Engineer: The target is a DUF3806 domain-containing protein, with this sequence: MDQKLKDLVRRKQKQSEGGPKIDWDERRDTYLKAVHDLYSRIEEVLAEPIEDHTVHRRRSSKDLTEDFIGTYAVDDLILWFGDEQVRFSPRGRNILGAEGRVDVIGERGVAHLIFDGATWRVIQSRQPTLRTAPLDEGVIADMFNSVMRD

The starting minibinder is: NSDDDIIFIIRKALRKIAKEKGIKLSDKSFKKLVKKLKKEVKEKLNLELIEDAQEELDEMVTEVLEEWVKNN

Predicted starting complex, target first:
Amino acid sequence: MDQKLKDLVRRKQKQSEGGPKIDWDERRDTYLKAVHDLYSRIEEVLAEPIEDHTVHRRRSSKDLTEDFIGTYAVDDLILWFGDEQVRFSPRGRNILGAEGRVDVIGERGVAHLIFDGATWRVIQSRQPTLRTAPLDEGVIADMFNSVMRD
Amino acid sequence: NSDDDIIFIIRKALRKIAKEKGIKLSDKSFKKLVKKLKKEVKEKLNLELIEDAQEELDEMVTEVLEEWVKNN
């Protein structure tokens, strides 16, 4: 069947289904790129200890399932500072008030990272108003300290 | 865009539950309730995964609709 005819048929099928105007595949792909960029930033900040093996890192694939998006693969980033693990765990794209979330899980606590559509930020407090900070090196260090053992 | 997502899920839940309860809303009333629910969602459910928040959202919508019926 001619490609122009195939394209017409697909277009008319989509129109008859009456789906929302939101491009969920684009939203998923943007979130996955943002997660990848987040991990690149963390690995850049930690480049020296990773290179000299004082920090170890691994990626571990998992599936997320979200309404409208469906099921997709994403990686956890796992770091070892000696024998102490810190895990970056993506929670999903469809976050109320943000465009994605990753949790940073340590032995003492959890930090929450949100994507605002352009940058990743750490939540510093939710009350009385939402306060966030950009992920500069000092903020990243404070984040790790907040979730790790004393 | 994040406000658009909040409004989207609120409208969906409001239409669903109003239909289930047989409540008919004018366009003006619908918009008013959406604005009210947006404020409540941002106060109580902000930064939660939408799937995790759905049950509490449905309860909030139900309460708002029940109050609206009492006053109208």

Analyst: All structures and effects described here come from computational prediction, not measurement, and real binding may differ.

Engineer: The first mutant changes binder Ile6 to Leu, in helix 1. What happens?

Analyst: The starting design has no reliable placement on the target, so Ile6 has no assignable contacts. Predicted affinity is about the same, and the start remains the baseline. Rearranging this side chain's branching leaves the placement uncertain.

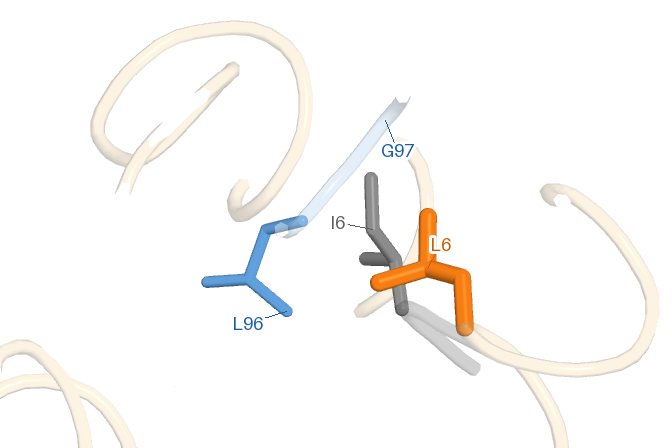
Ile6 to Leu, with the old side chain gray, the new one orange, and target Leu96 and Gly97 blue. The close-ups each come from a single predicted structure, whose polar contacts are dashed; some don't hold up in repeat predictions, and the text doesn't count them.

Engineer: What about Leu49 to Asp, in a loop, with Ile50 to Pro in helix 3?

Analyst: Neither original residue has dependable contacts. The predicted effect is negative. This mutant also lacks a settled position, so contacts cannot explain the result.

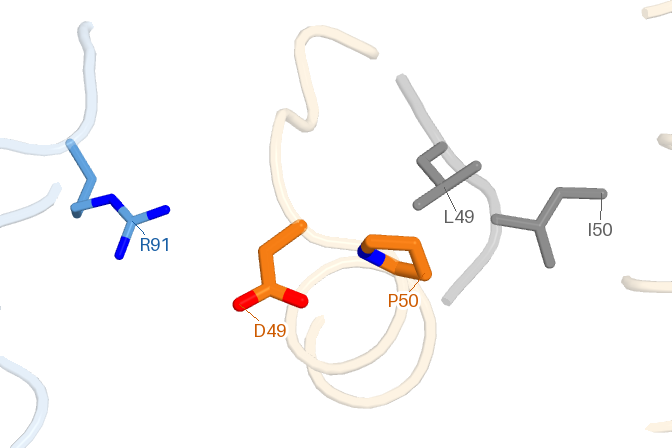
Leu49 to Asp and Ile50 to Pro near target Arg91, with the old binder overlaid on the new pose.

Engineer: And Ile50 to Pro with Asp52 to Glu, both in helix 3?

Analyst: Their original contacts are equally uncertain. Predicted affinity falls, and the placement stays unresolved. Proline, shared by both double mutants, cannot donate a backbone hydrogen bond, but neither mutant isolates its effect.

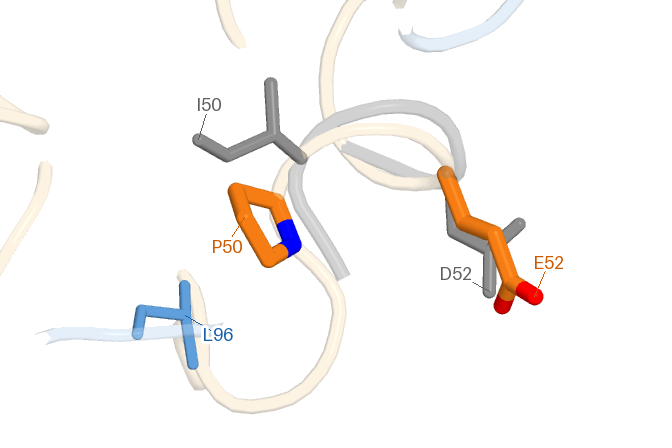
Ile50 to Pro and Asp52 to Glu near target Leu96, with the old binder overlaid on the new pose.

Engineer: What does Glu48 to Arg do in the binder's loop?

Analyst: Glu48 has no identifiable partner. Predicted affinity rises, and this becomes the baseline. The binder now has a definite position, with Arg48 hydrogen bonded to target Leu96, backbone to backbone. That bond does not involve the side chain, so the charge reversal may help indirectly.

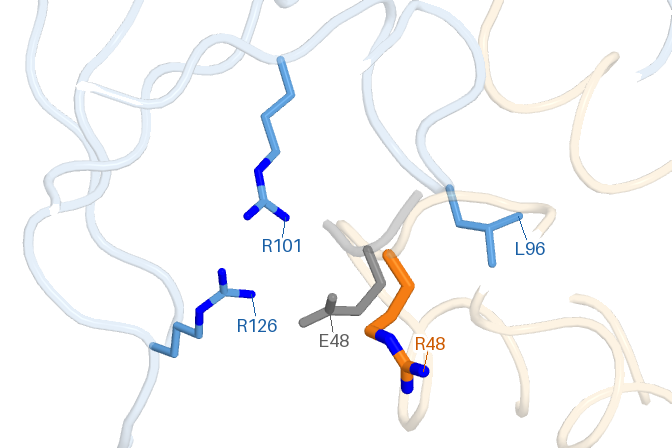
Glu48 to Arg, with target Leu96, Arg101 and Arg126.

Engineer: Keeping Arg48, how does neighboring Leu47 to Pro fare?

Analyst: Leu47 bonds with the backbone of target Leu96 and nestles against target Ile114, Ile123 and Leu130. Predicted binding is far weaker. The placement becomes unreliable again, probably because proline disrupts the backbone pairing and cannot fill that hydrophobic patch.

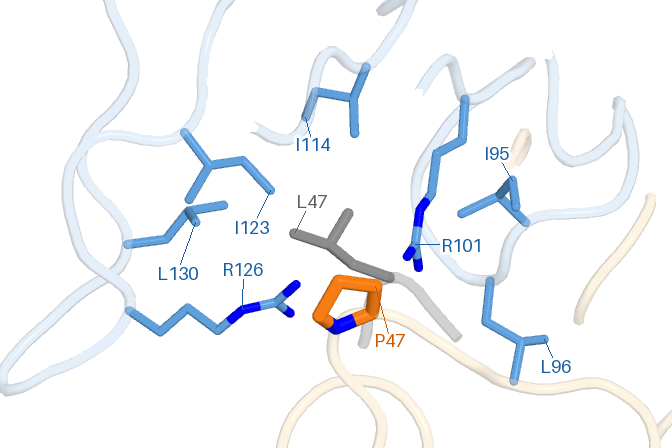
Leu47 to Pro overlaid on the earlier pose, with target Leu96, Ile114, Ile123 and Leu130.

Engineer: What about Asn1 to Gly at the binder's tip, with Phe8 to Leu in helix 1?

Analyst: The Asn1 backbone bonds to target Glu99, while Phe8 lies against target Ile22, Trp24 and Phe68. Predicted affinity decreases, and no dependable arrangement emerges. Losing a ring from that aromatic cluster is a plausible cause, though the glycine may contribute.

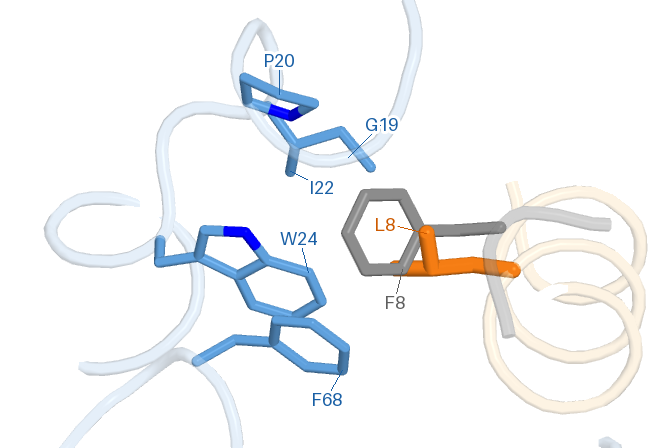
Phe8 to Leu, with target Pro20, Ile22, Trp24 and Phe68.

Engineer: And Arg11 to Lys, further along helix 1?

Analyst: Arg11 rests on target Gly19. The predicted effect is negative. Lysine finds no steady partner, binder Asn1 and Ser2 lose their bonds to target Glu99, and binder Ile7 leaves target Pro20. Positive charge alone seems insufficient; arginine's broad, flat end may cover the glycine better.

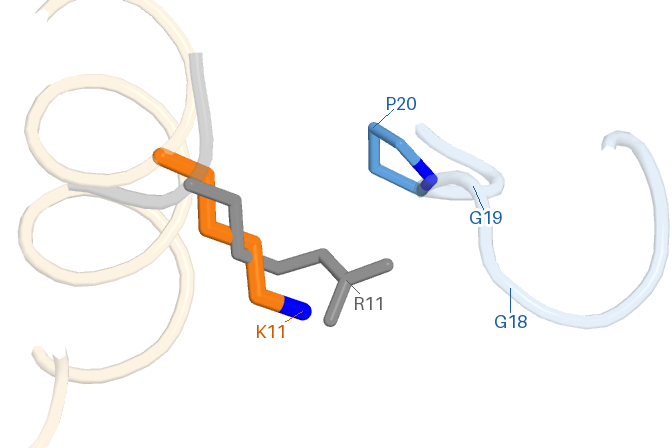
Arg11 to Lys, with target Gly18, Gly19 and Pro20.

Engineer: Back at binder position 6, what does Ile6 to Met do?

Analyst: Ile6 only grazes target Leu96 and Gly97. Predicted affinity increases, so Met6 joins Arg48 in the baseline. Methionine settles against target Leu96, while binder Asp5 gains contact with target Arg27 and binder Leu49 with target Gly92. The longer, flexible chain probably reaches where branched ones struggle.

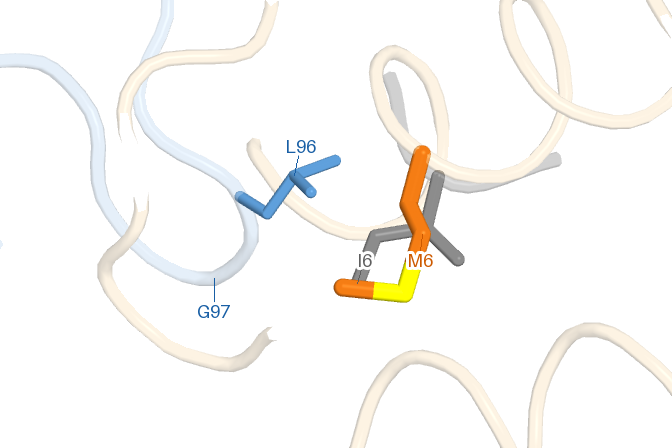
Ile6 to Met, with target Leu96 and Gly97.

Engineer: How about Leu49 to Pro in the loop?

Analyst: Leu49 touches target Arg91, Gly92 and Ile95. Predicted binding is weaker. Proline keeps Arg91 and Ile95 but loses Gly92. Although binder Leu47 gains a backbone bond to target Arg101, helix 1 loses contacts with target Pro20 and Arg27. A stiffer loop may shift the whole binder.

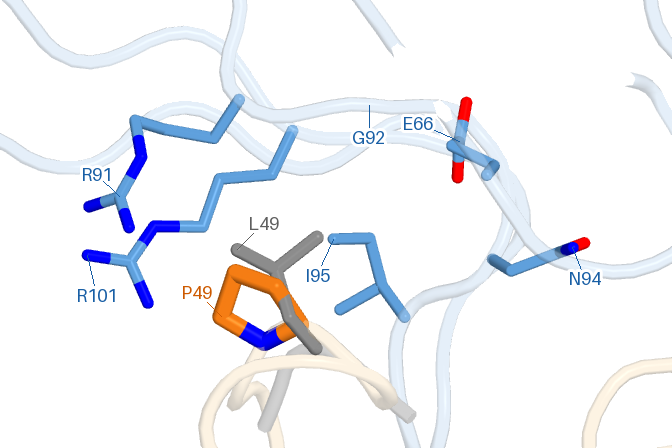
Leu49 to Pro, with target Arg91, Gly92, Ile95 and Arg101.

Engineer: And Leu47 to Tyr, in the same loop?

Analyst: Leu47 pairs with the target's Leu96 backbone and occupies its Ile114, Ile123 and Leu130 patch. Predicted affinity falls. Tyrosine keeps all that, adding target Gly97, Ala98 and a backbone bond to Arg101, while binder Leu49 loses target Gly92. The extra contacts bring no benefit, perhaps because the ring fits less comfortably.

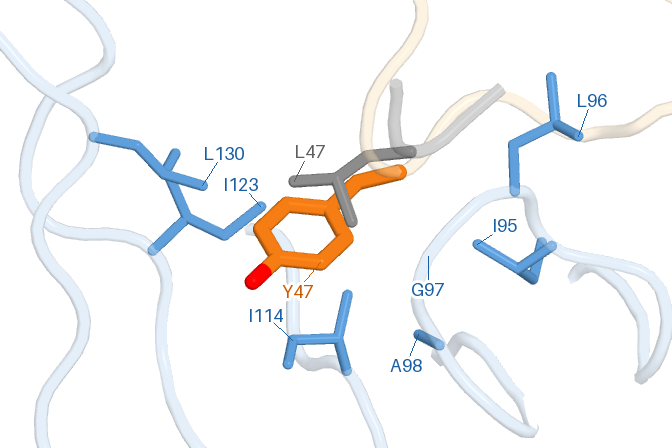
Leu47 to Tyr, with target Leu96, Gly97, Ala98, Ile114, Ile123 and Leu130.

Engineer: What follows from Asp4 to Arg in helix 1?

Analyst: Asp4 sits against target Pro20. The predicted effect is strongly negative. Arginine has no stable contact, binder Ile7 and Arg11 lose their packing along target Gly18 to Pro20, and binder Glu51 approaches the like-charged target Asp67. Repulsion from target Arg27 might be displacing the helix.

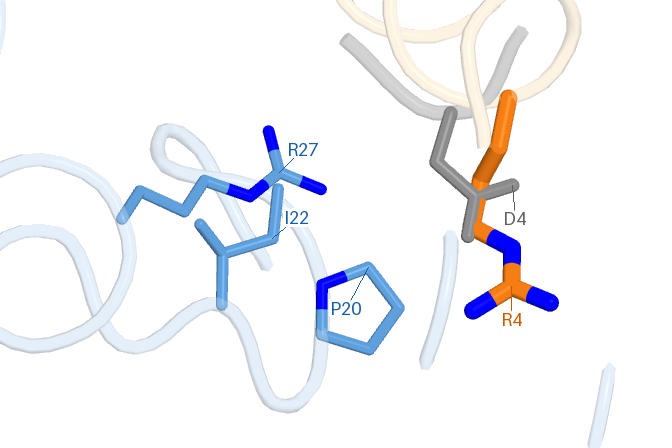
Asp4 to Arg, with target Pro20, Ile22 and Arg27.

Engineer: What about Arg48 to Leu in the loop?

Analyst: Arg48 makes only its backbone bond with target Leu96. Predicted affinity decreases sharply, and the binder loses its defined position. Since glutamate also leaves it unsettled, positive charge may matter here, though the contacts do not show why.

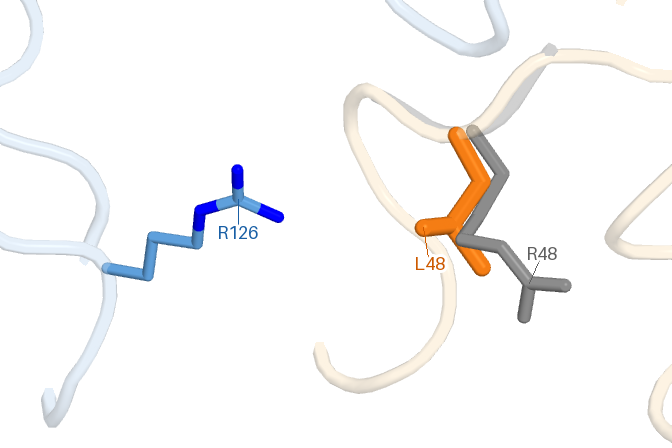
Arg48 to Leu, with target Arg126.

Engineer: And Ser2 to Leu, at the start of helix 1?

Analyst: Ser2 lies against target Gly97 and Ala98, its backbone bonded to target Glu99. Predicted binding is much weaker. Leucine touches those residues but loses the bond, and helix 1 loses contacts with target Pro20 and Arg27. The added bulk probably pries this end of the helix out of position.

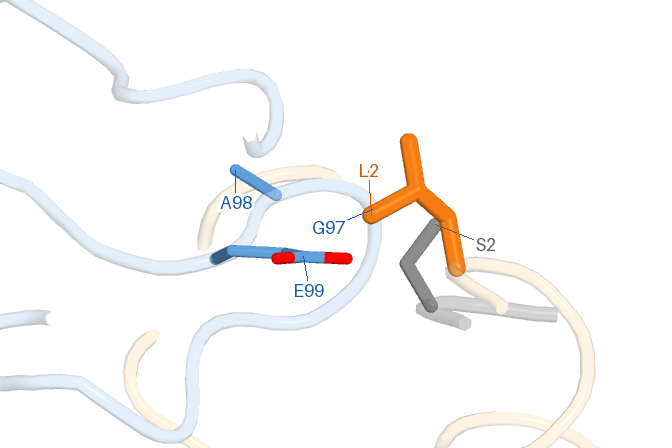
Ser2 to Leu near target Gly97, Ala98 and Glu99, with the old binder overlaid on the new pose.

Engineer: How do Asn1 to Ser and, in the loop, Asn46 to Leu fare together?

Analyst: Asn1 has its backbone bond to target Glu99; Asn46 skims target Leu96, Gly97, Arg126 and Leu130. Predicted affinity falls. Ser1 lacks the bond and Leu46 remains peripheral. New hydrogen bonds form elsewhere, but helix 1 contacts with target Pro20 and Arg27 are lost. That loosening may be responsible, though neither mutation can be singled out.

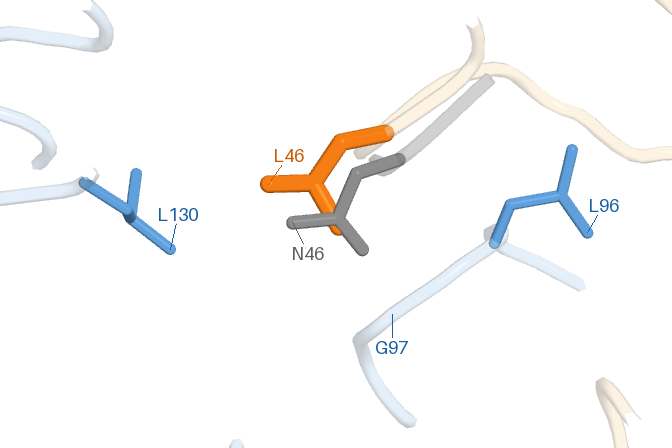
Asn46 to Leu, with target Leu96, Gly97 and Leu130.

Engineer: What about the loop mutations Arg48 to Lys and Leu49 to Asp?

Analyst: Arg48 bonds with the target's Leu96 backbone, and Leu49 meets its Arg91, Gly92 and Ile95. The predicted effect is negative. Lysine preserves the bond, while aspartate loses Gly92 and forms a salt bridge with Arg91. The bridge may not repay placing a charge beside hydrophobic Ile95, but the lysine could also cost something.

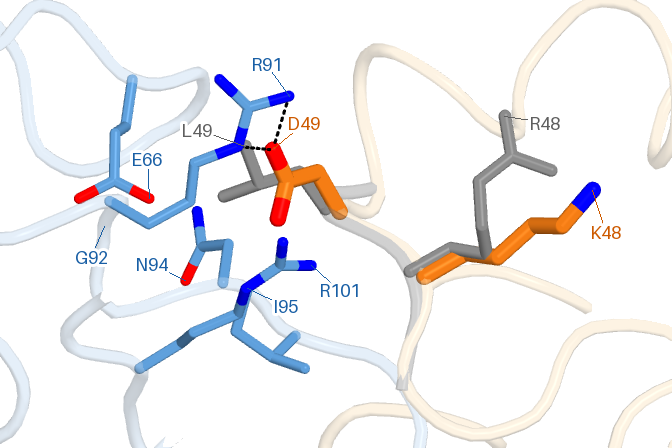
Arg48 to Lys and Leu49 to Asp, with target Arg91, Gly92 and Ile95.

Engineer: And Ile9 to Arg in helix 1?

Analyst: Ile9 leans on target Phe68. Predicted affinity falls steeply. Arginine still touches that ring and adds a salt bridge with target Asp67, but helix 1 loses contacts with target Pro20 and Arg27. This spot seems to need a compact hydrophobic side chain.

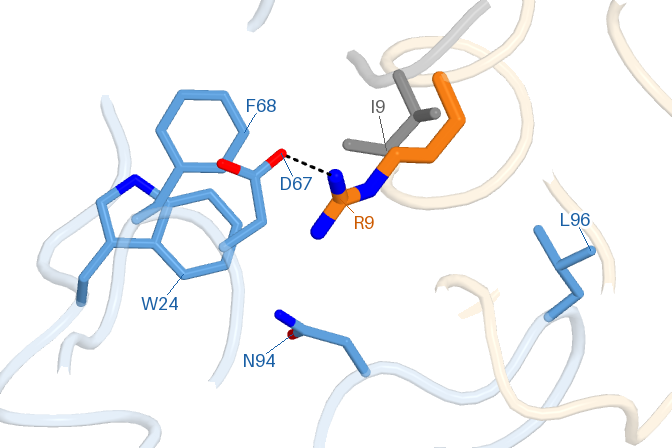
Ile9 to Arg, with target Trp24, Asp67, Phe68 and Leu96.

Engineer: What happens with Arg11 to Trp in helix 1 and Ile50 to Leu in helix 3?

Analyst: Arg11 bonds to the backbone of target Glu17 and Gly18 and covers Gly18 and Gly19. Ile50 pairs backbones with target Asn94 and touches both it and Leu96. Predicted affinity increases greatly, and both mutations enter the baseline. Trp11 covers the same glycines without hydrogen bonds, and Leu50 keeps only the Asn94 interactions. Binder Phe8 gains target Pro20, and binder Asp5 shifts its packing from target Arg27 to Trp24. A flat ring may suit the exposed glycine backbone, and leucine may ease the fit, but this mutant cannot separate them.

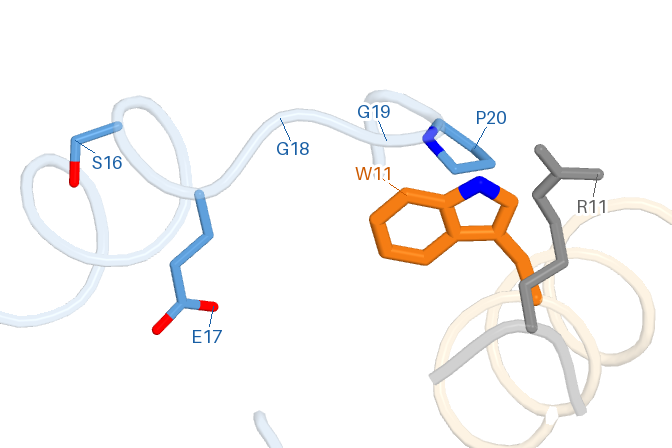
Arg11 to Trp, with target Glu17, Gly18, Gly19 and Pro20.

Engineer: On that baseline, what does Ser2 to Ala do?

Analyst: Ser2 still meets target Gly97 and Ala98 and bonds to target Glu99. Predicted binding is essentially unchanged, so serine stays. Alanine preserves all those interactions, suggesting that small size matters more than the hydroxyl.

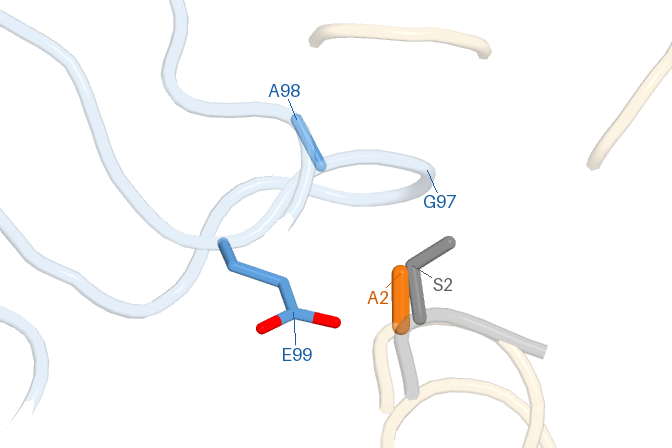
Ser2 to Ala, with target Gly97, Ala98 and Glu99.

Engineer: And Leu50 to Ile, leaving Trp11 in place?

Analyst: Leu50 touches target Asn94 and pairs with its backbone. The predicted effect is strongly negative. Isoleucine keeps both interactions and regains target Leu96, so lost contacts are not the explanation. Its branching next to the backbone may strain helix 3. Leu50 therefore matters, at least alongside Trp11, whose own contribution remains uncertain.

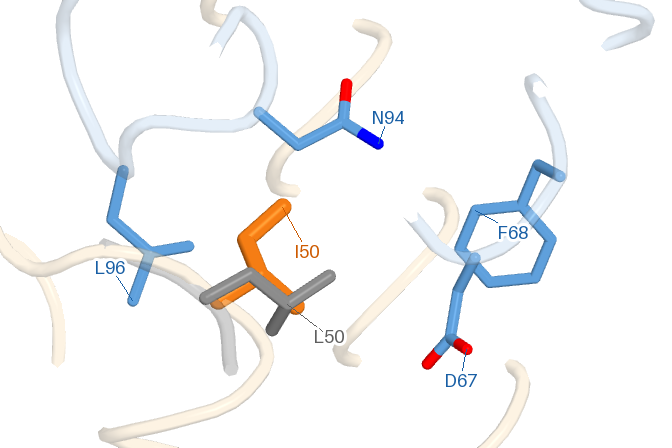
Leu50 to Ile, with target Asp67, Phe68, Asn94 and Leu96.

Engineer: Which design is best overall?

Analyst: The one carrying Ile6 to Met, Arg11 to Trp, Glu48 to Arg and Ile50 to Leu. Its predicted binding is far stronger than the start's, with a confidently modelled interface. Its sequence is: NSDDDMIFIIWKALRKIAKEKGIKLSDKSFKKLVKKLKKEVKEKLNLRLLEDAQEELDEMVTEVLEEWVKNN

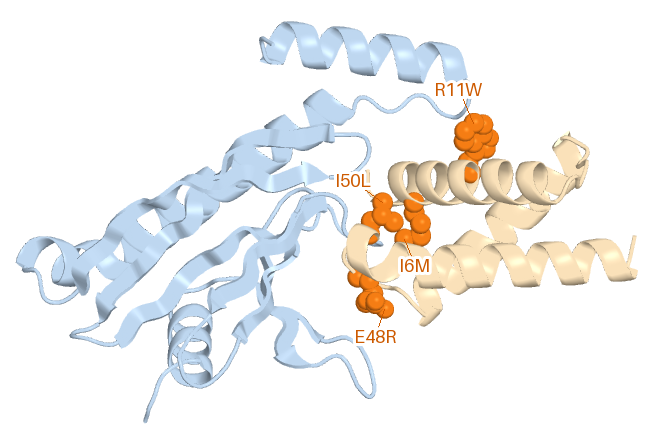
The final complex, with the target pale blue, the binder pale orange, and side chains that differ from the start as orange spheres.

Engineer: What does this target want from a binder?

Analyst: The predictions favor two binder segments meeting around target Leu96. In helix 1, they favor a small residue at position 2, letting the backbone reach target Glu99, and aspartates at 4 and 5, the latter forming salt bridges with target Arg27 and Arg93. Hydrophobic Met6 and Ile9 cover target Leu96, aromatic Phe8 joins target Trp24 and Phe68, and a broad side chain at 11 lies over target Gly18 and Gly19.

In the second segment, binder positions 47 to 50 pair backbones with target Leu96 and Asn94. The predictions favor leucine at 47 against target Ile123 and Leu130, arginine at 48, leucine at 49 against target Ile95, and leucine over isoleucine at 50.

They disfavor proline in that stretch, extra bulk at 2 or 47, and arginine at 4 or 9. Preserving the backbone bonds and hydrophobic fit is predicted to serve better than trading a hydrophobic residue for a salt bridge.